The target was a PRC-barrel domain-containing protein.

Target sequence: MSDNIWGYQETSGHAAGADLIGYKVEATDGHIGKVDKHSDEVDSAYLVVDTGVWIFGKHVLLPAGTVQSIDADEQKIFVNLTKEQIKESPEFDKDKHVGDTGYHQQVGEYYNRNRSA

Starting antibody Fv, numbered sequentially along each chain: VH: DVQLQESGPSLVKPSQTLSLTCSVTGDSITDHFWSWIRKFPGNRLEYMGYVSSTGKTAYNPSLKSRISITRDTSKNQYYLDLNSVTTEDTATYYCANYSYAYWGQGTLVTVSA VL: DIVLTQSPATLSVTPGNSVSLSCRASQSVEDDLHWYQQKSHESPRLLIKAASERVSGIPSRFSGSGSGTDFTLSINSVETEDFGMYFCQQDYGNPDTFGGGTKLEIK

In silico complex, binder last:
């Protein structure tokens, strides 16, 4: 089983080249925010989510492998994580960590360890 | 703290374009989503649209053909243009951030001949 | 569009008594329902997010409950500064929509 957390699952419905900015992101237990930025690079795909009032003033980075499904008609993304799992992830600094291989490795290890069954 | 302030004319004639400015301080408009909302006489609130941190826009379908939201990142401002206004566009116009947690004070725009 | 119907349109209450304000959605919005207060000549102020989560700095006499289509804002022991308009808002569907409001006024 090749389960690269930095790649979209085939079952997610991700379409190559899709513009996901503004999609509403839902955890298994509620809303977490809207997609602010994303990358579809091979083996390095992810979402940066603006969490709004949930984690006030913060963004979070979610590896593409955490995406369960994408609903283009409703502009929604469902992730197979709880809000607490996301809240406890390594703190993301949107000015320092985008493209930072150290942070990438740290957050990948976290979500590989803490992905819901 | 984040503060938002609307500015623009208080009176616009029918068929003209309503143009407003939102000035943002305490945060960069390149960091979040920024919205326009209006409140009609009778207290009905309507979401109008947003501009994203990267400049992408999305609009309420009810306004899609008439609305334009733009920004100037060097001034930390974003703008509303509403074309072809009628008296039904008379409202108090608010700018607000991504989750409607921060609002400007609102500016009343009256559309009349 | 998801329609939010608030009732009653006006609630008259004596300070010290408790009230409940209703918001009903035309389809499920899960818990993506938020409550705002707007006093005269002020902008809206967020009170409750995600149906039941009180925003930091909001007095504990405010509470929210519900999920899906039926939501309630409760105010225990109404204080004089609580009078004004209350709106619900959903961000589950597109576009975001607001309820028609409930005016809370002194009896």

Every structure and binding outcome here was predicted by a computer model, and none was measured.

Trial 1 was light N94→Y, in CDR-L3, where the asparagine hydrogen bonded to target K24 and the backbone of target E74. The predicted outcome was a loss of binding, so the starting design remained the parent. Tyrosine found no lasting contact, and neighboring light Y92, G93 and D96 lost polar links to target K76 and K24. The ring probably disturbed a loop fitted around a small polar residue.

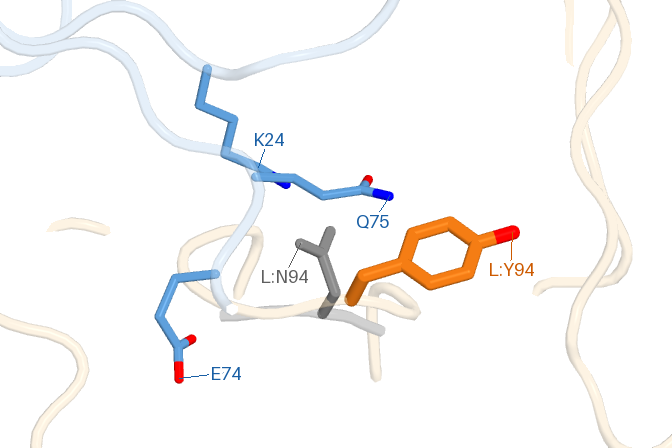
Light N94→Y near target K24, E74 and Q75, with the old side chain gray, the new one orange and target residues blue. Dashes in these pictures mark polar contacts in a single prediction; the text counts only contacts that most of the models share.

Trial 2 was heavy K56→F, in CDR-H2. The lysine lay against target D19 and I21, salt bridging the former and hydrogen bonding to the latter's backbone. Carrying phenylalanine, the binder was predicted to interact far more weakly than the parent. The model could not place it reliably, but a ring could supply neither polar interaction.

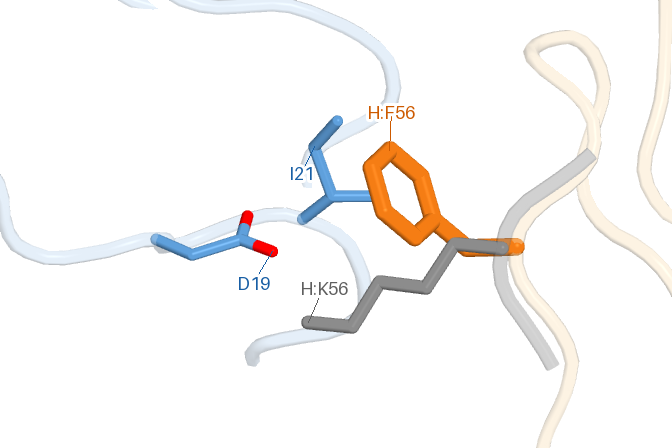
Heavy K56→F with target D19 and I21.

Trial 3 was light D32→R, in CDR-L1, where the aspartate touched target H31 and sat near the like charge of target E26. The variant showed a large loss in computed affinity. Arginine kept the H31 contact and salt bridged E26, and heavy Y98 gained a hydrogen bond to H31, but light Y92 no longer rested against target K76. Arginine's bulk may have outweighed the better charge pairing.

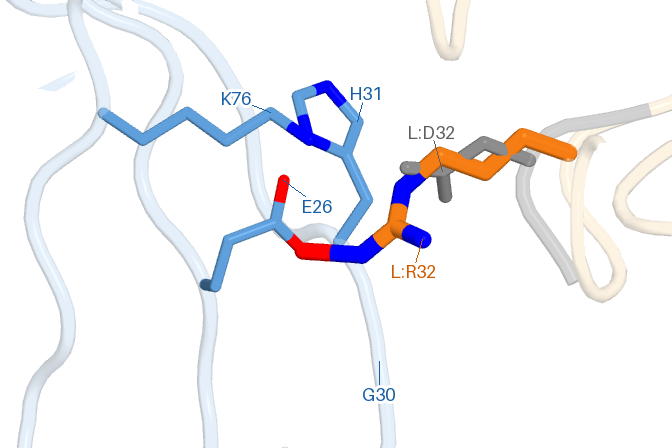
Light D32→R with target E26, G30, H31 and K76.

Trial 4 was heavy D31→N, in CDR-H1. The aspartate lay against target K94 in a salt bridge, sat near acidic target D95 and hydrogen bonded through its backbone to target H59. Predicted binding went down. Only the backbone bond survived, suggesting that the attraction to K94 was worth more than relief from D95.

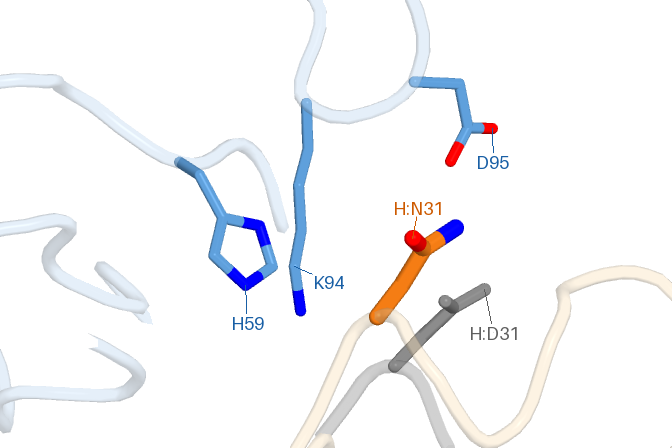
Heavy D31→N with target H59, K94 and D95.

Trial 5 was heavy Y98→D, in CDR-H3, where the ring rested on target G52. The model marked this as probably neutral, and the parent stayed. Aspartate traded that contact for a salt bridge with target K34, so the ring appeared dispensable.

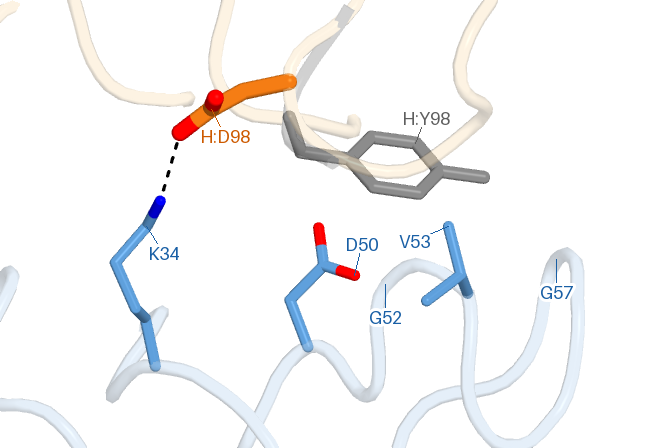
Heavy Y98→D with target K34, D50, G52, V53 and G57.

Trial 6 was heavy S53→K, replacing a CDR-H2 serine that hydrogen bonded to target D36. By the model's reckoning, this was a much weaker binder than the parent. No trustworthy pose emerged. Although lysine complements aspartate in charge, it may have been too long for the space.

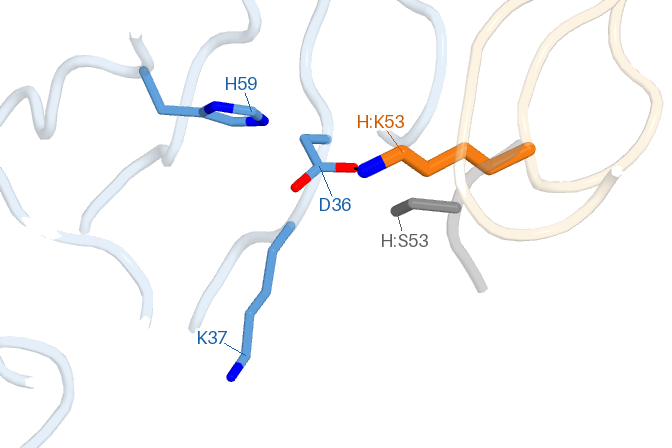
Heavy S53→K with target D36, K37 and H59.

Trial 7, light N94→M, again replaced the asparagine linked to target K24 and E74. The result for predicted binding was a large loss. Methionine made no persistent contact, and the backbone of light Y92 bonded to target K24 instead of K76. Light D32 lost target H31, and light K49 lost its bond to the target V53 backbone. Flexibility apparently could not replace the amide's hydrogen bonds.

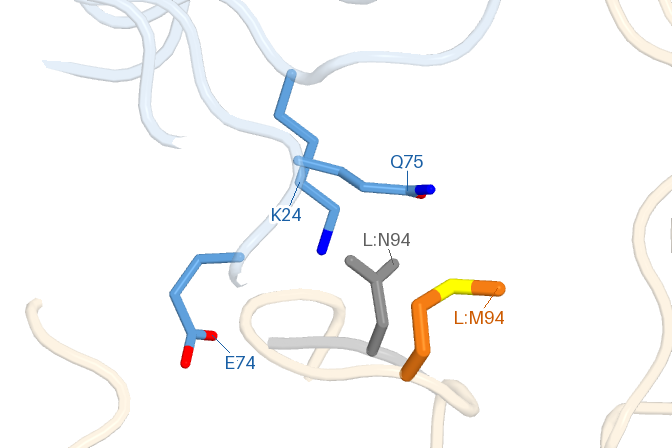
Light N94→M with target K24, E74 and Q75.

Trial 8 was light D96→Q, in CDR-L3, where the aspartate salt bridged target K24. With glutamine, the modelled interaction was much weaker than the parent's. The new residue held no stable contact and the binder shifted. Heavy D31, Y50 and S53 found new contacts at target K37, K34 and D36, while heavy H32, T54 and K56 lost contacts with target D50, K37 and D19. The salt bridge probably helped fix the binder's orientation.

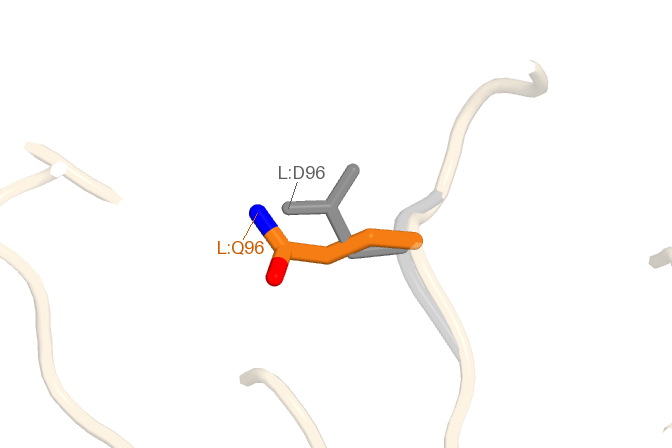
Light D96→Q, with the old binder laid onto the new pose and no target residue close enough to draw.

Trial 9, heavy K56→N, returned to the lysine that engaged target D19 and I21. Predicted affinity fell sharply. As with phenylalanine, the pose was uncertain. Polarity alone seemed insufficient, pointing to a need for lysine's charge, its reach or both.

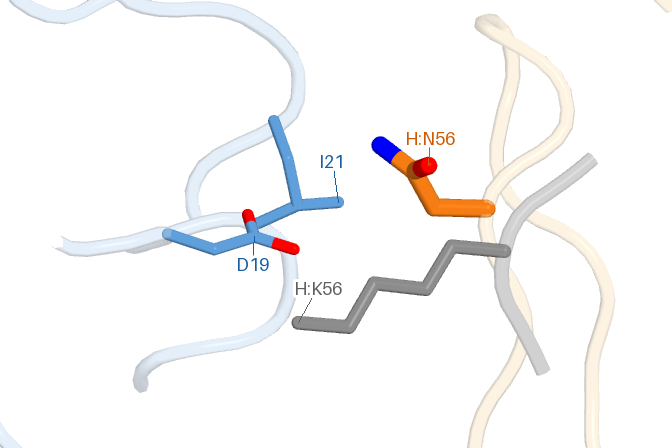
Heavy K56→N with target D19 and I21.

Trial 10, light N94→D, put an acid in place of the amide that bonded to target K24 and E74. Binding went down in the prediction, leaving the starting design as the parent. Aspartate salt bridged K24 but lost the E74 backbone bond, plausibly because it lacks a hydrogen bond donor. Heavy T54 gained contact with target I21, while heavy Y102, light E53 and light Y92 lost contacts with target F56, K83 and K76, respectively.

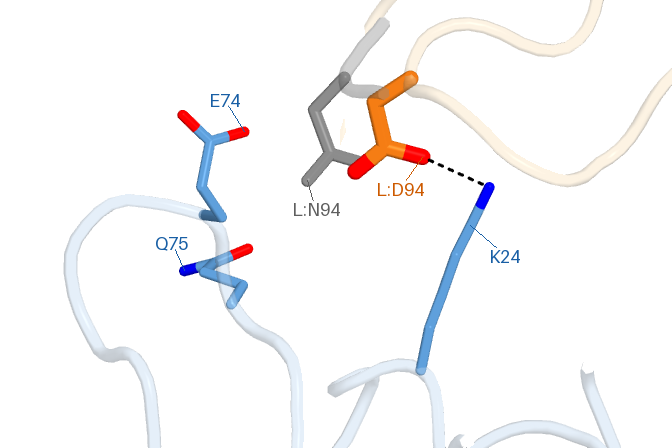
Light N94→D with target K24, E74 and Q75.

Trial 11 was heavy Y98→L, replacing the ring over target G52. The model rated it a probable improvement, and it became the parent. Leucine only grazed target V53, but heavy S99 gained a hydrogen bond to target D50, heavy Y100 met target G57, and heavy T54 met target I21. Heavy Y102 lost target F56, and light E53 lost its salt bridge to target K83. The benefit may have come from CDR-H3 settling differently, though shrinking the side chain to aspartate had not been enough.

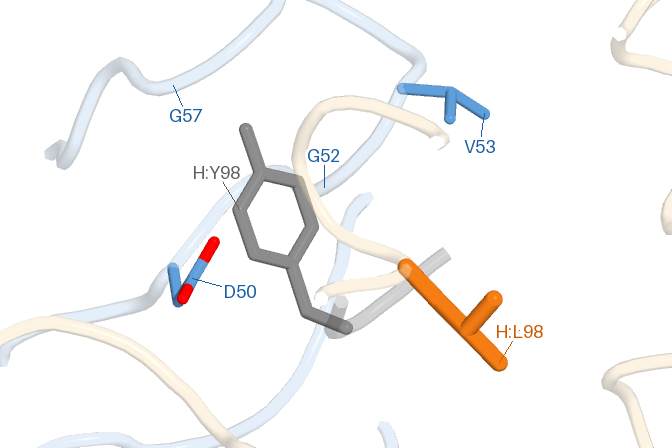
Heavy Y98→L with target D50, G52, V53 and G57.

Trial 12 added light D32→A, replacing the aspartate that touched target H31 near acidic target E26. By the model's estimate this bound more strongly than the parent, and it was carried forward. Alanine kept the H31 contact without the repulsion. Given the arginine result, removing the charge while staying small was the likely advantage.

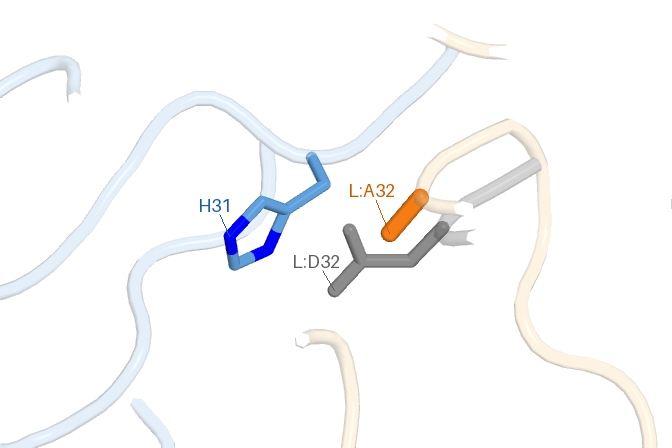
Light D32→A with target H31.

Trial 13 was heavy Y100→F, in CDR-H3, where the tyrosine leaned on target G57. The computed outcome was essentially no change, so tyrosine stayed. Phenylalanine touched both target F56 and G57, suggesting that the hydroxyl contributed little.

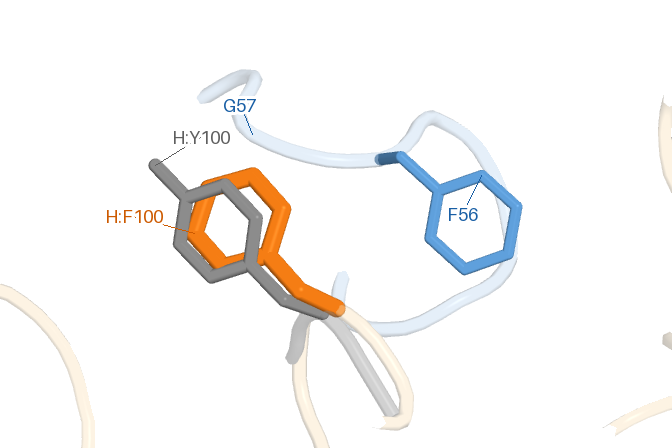
Heavy Y100→F with target F56 and G57.

Trial 14 was light P95→I, at a CDR-L3 proline with no consistent target contact. With isoleucine, predicted binding roughly matched the parent's, and the mutation was not kept. It made no lasting contact either, and the loop seemed to tolerate the swap.

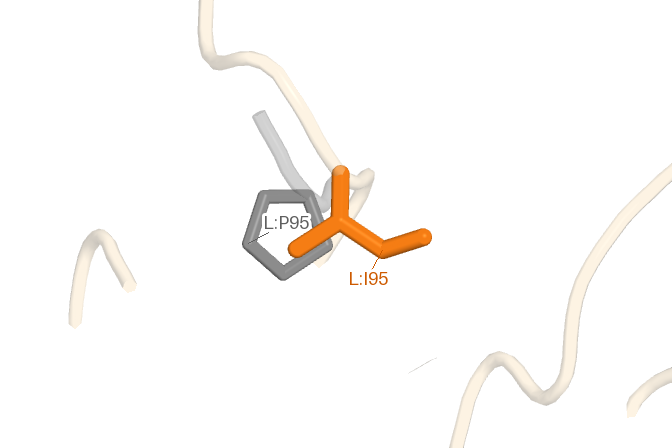
Light P95→I, with no target residue close enough to draw.

Trial 15 was heavy A58→S, at a CDR-H2 alanine that did not regularly touch the target. Modelled affinity was about unchanged, and the parent stayed. The added hydroxyl found no steady partner on the target, which probably explained the lack of effect.

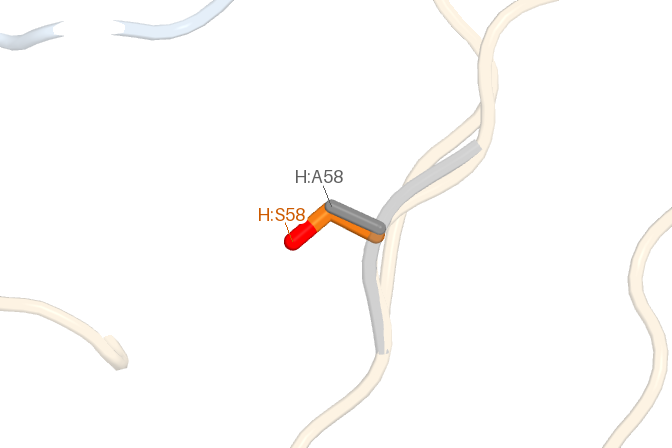
Heavy A58→S, with no target residue near enough to show.

Trial 16 was heavy F33→Y, in CDR-H1, where the ring nestled among target I21, G22, K34, V35, D36 and D50. Predicted binding dropped. Tyrosine hydrogen bonded to the G22 and V35 backbones but stayed packed only against K34 and D50. The new bonds apparently did not repay the lost snugness and the cost of burying a hydroxyl.

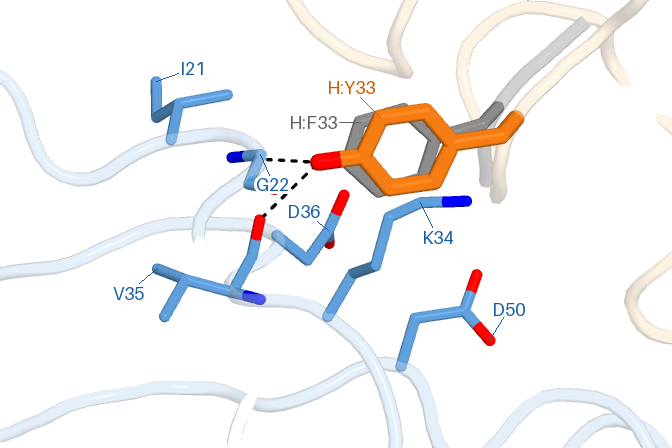
Heavy F33→Y with target I21, G22, K34, V35, D36 and D50.

Trial 17, heavy S53→L, again replaced the serine bonded to target D36. The model judged it a far worse binder than the parent. Leucine touched D36 without hydrogen bonding, and heavy H32 lost its contacts with target D50, G57 and H59. Together with the lysine result, this suggested a tight site suited to a small hydrogen bond donor.

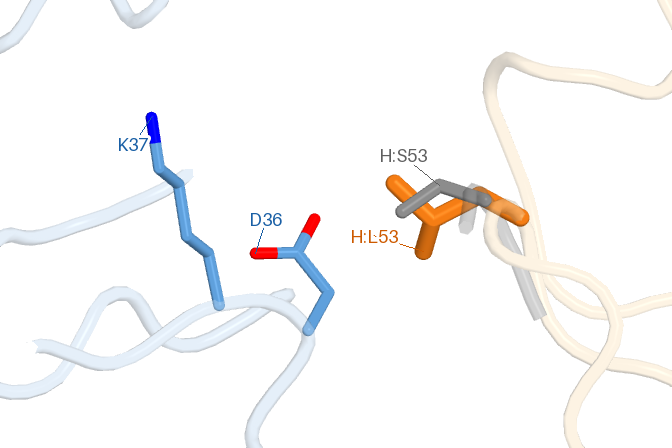
Heavy S53→L with target D36 and K37.

The best design was heavy Y98→L/light D32→A, predicted to bind far better than the start, with a confidently modelled interface.

Final sequence: VH: DVQLQESGPSLVKPSQTLSLTCSVTGDSITDHFWSWIRKFPGNRLEYMGYVSSTGKTAYNPSLKSRISITRDTSKNQYYLDLNSVTTEDTATYYCANLSYAYWGQGTLVTVSA VL: DIVLTQSPATLSVTPGNSVSLSCRASQSVEDALHWYQQKSHESPRLLIKAASERVSGIPSRFSGSGSGTDFTLSINSVETEDFGMYFCQQDYGNPDTFGGGTKLEIK

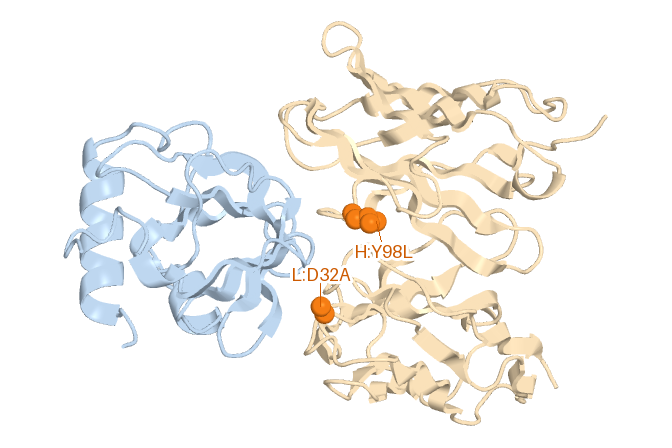
The final complex, with the target pale blue, the binder pale orange and the side chains that differ from the start as orange spheres.

On the heavy chain, the predictions favored lysine at 56 for target D19 and I21, serine at 53 for target D36, aspartate at 31 for target K94, and phenylalanine at 33 for the patch around target G22 and V35. Leucine was preferred at 98, with S99 and Y100 meeting target D50 and G57.

On the light chain, they favored asparagine at 94 and aspartate at 96 around target K24, and a small neutral residue at 32 beside target H31 and E26. Light L46 and K49 covered target V53 and F56, but were never varied. The swaps at light 95 and heavy 58 and 100 made little difference.

The predictions argued against bulk at heavy 53 or light 32, a hydroxyl on heavy F33, and removing the charges paired with target D19, K24 and K94. New salt bridges did not improve predicted binding in any trial, whereas the gains came from smaller, uncharged side chains at heavy 98 and light 32.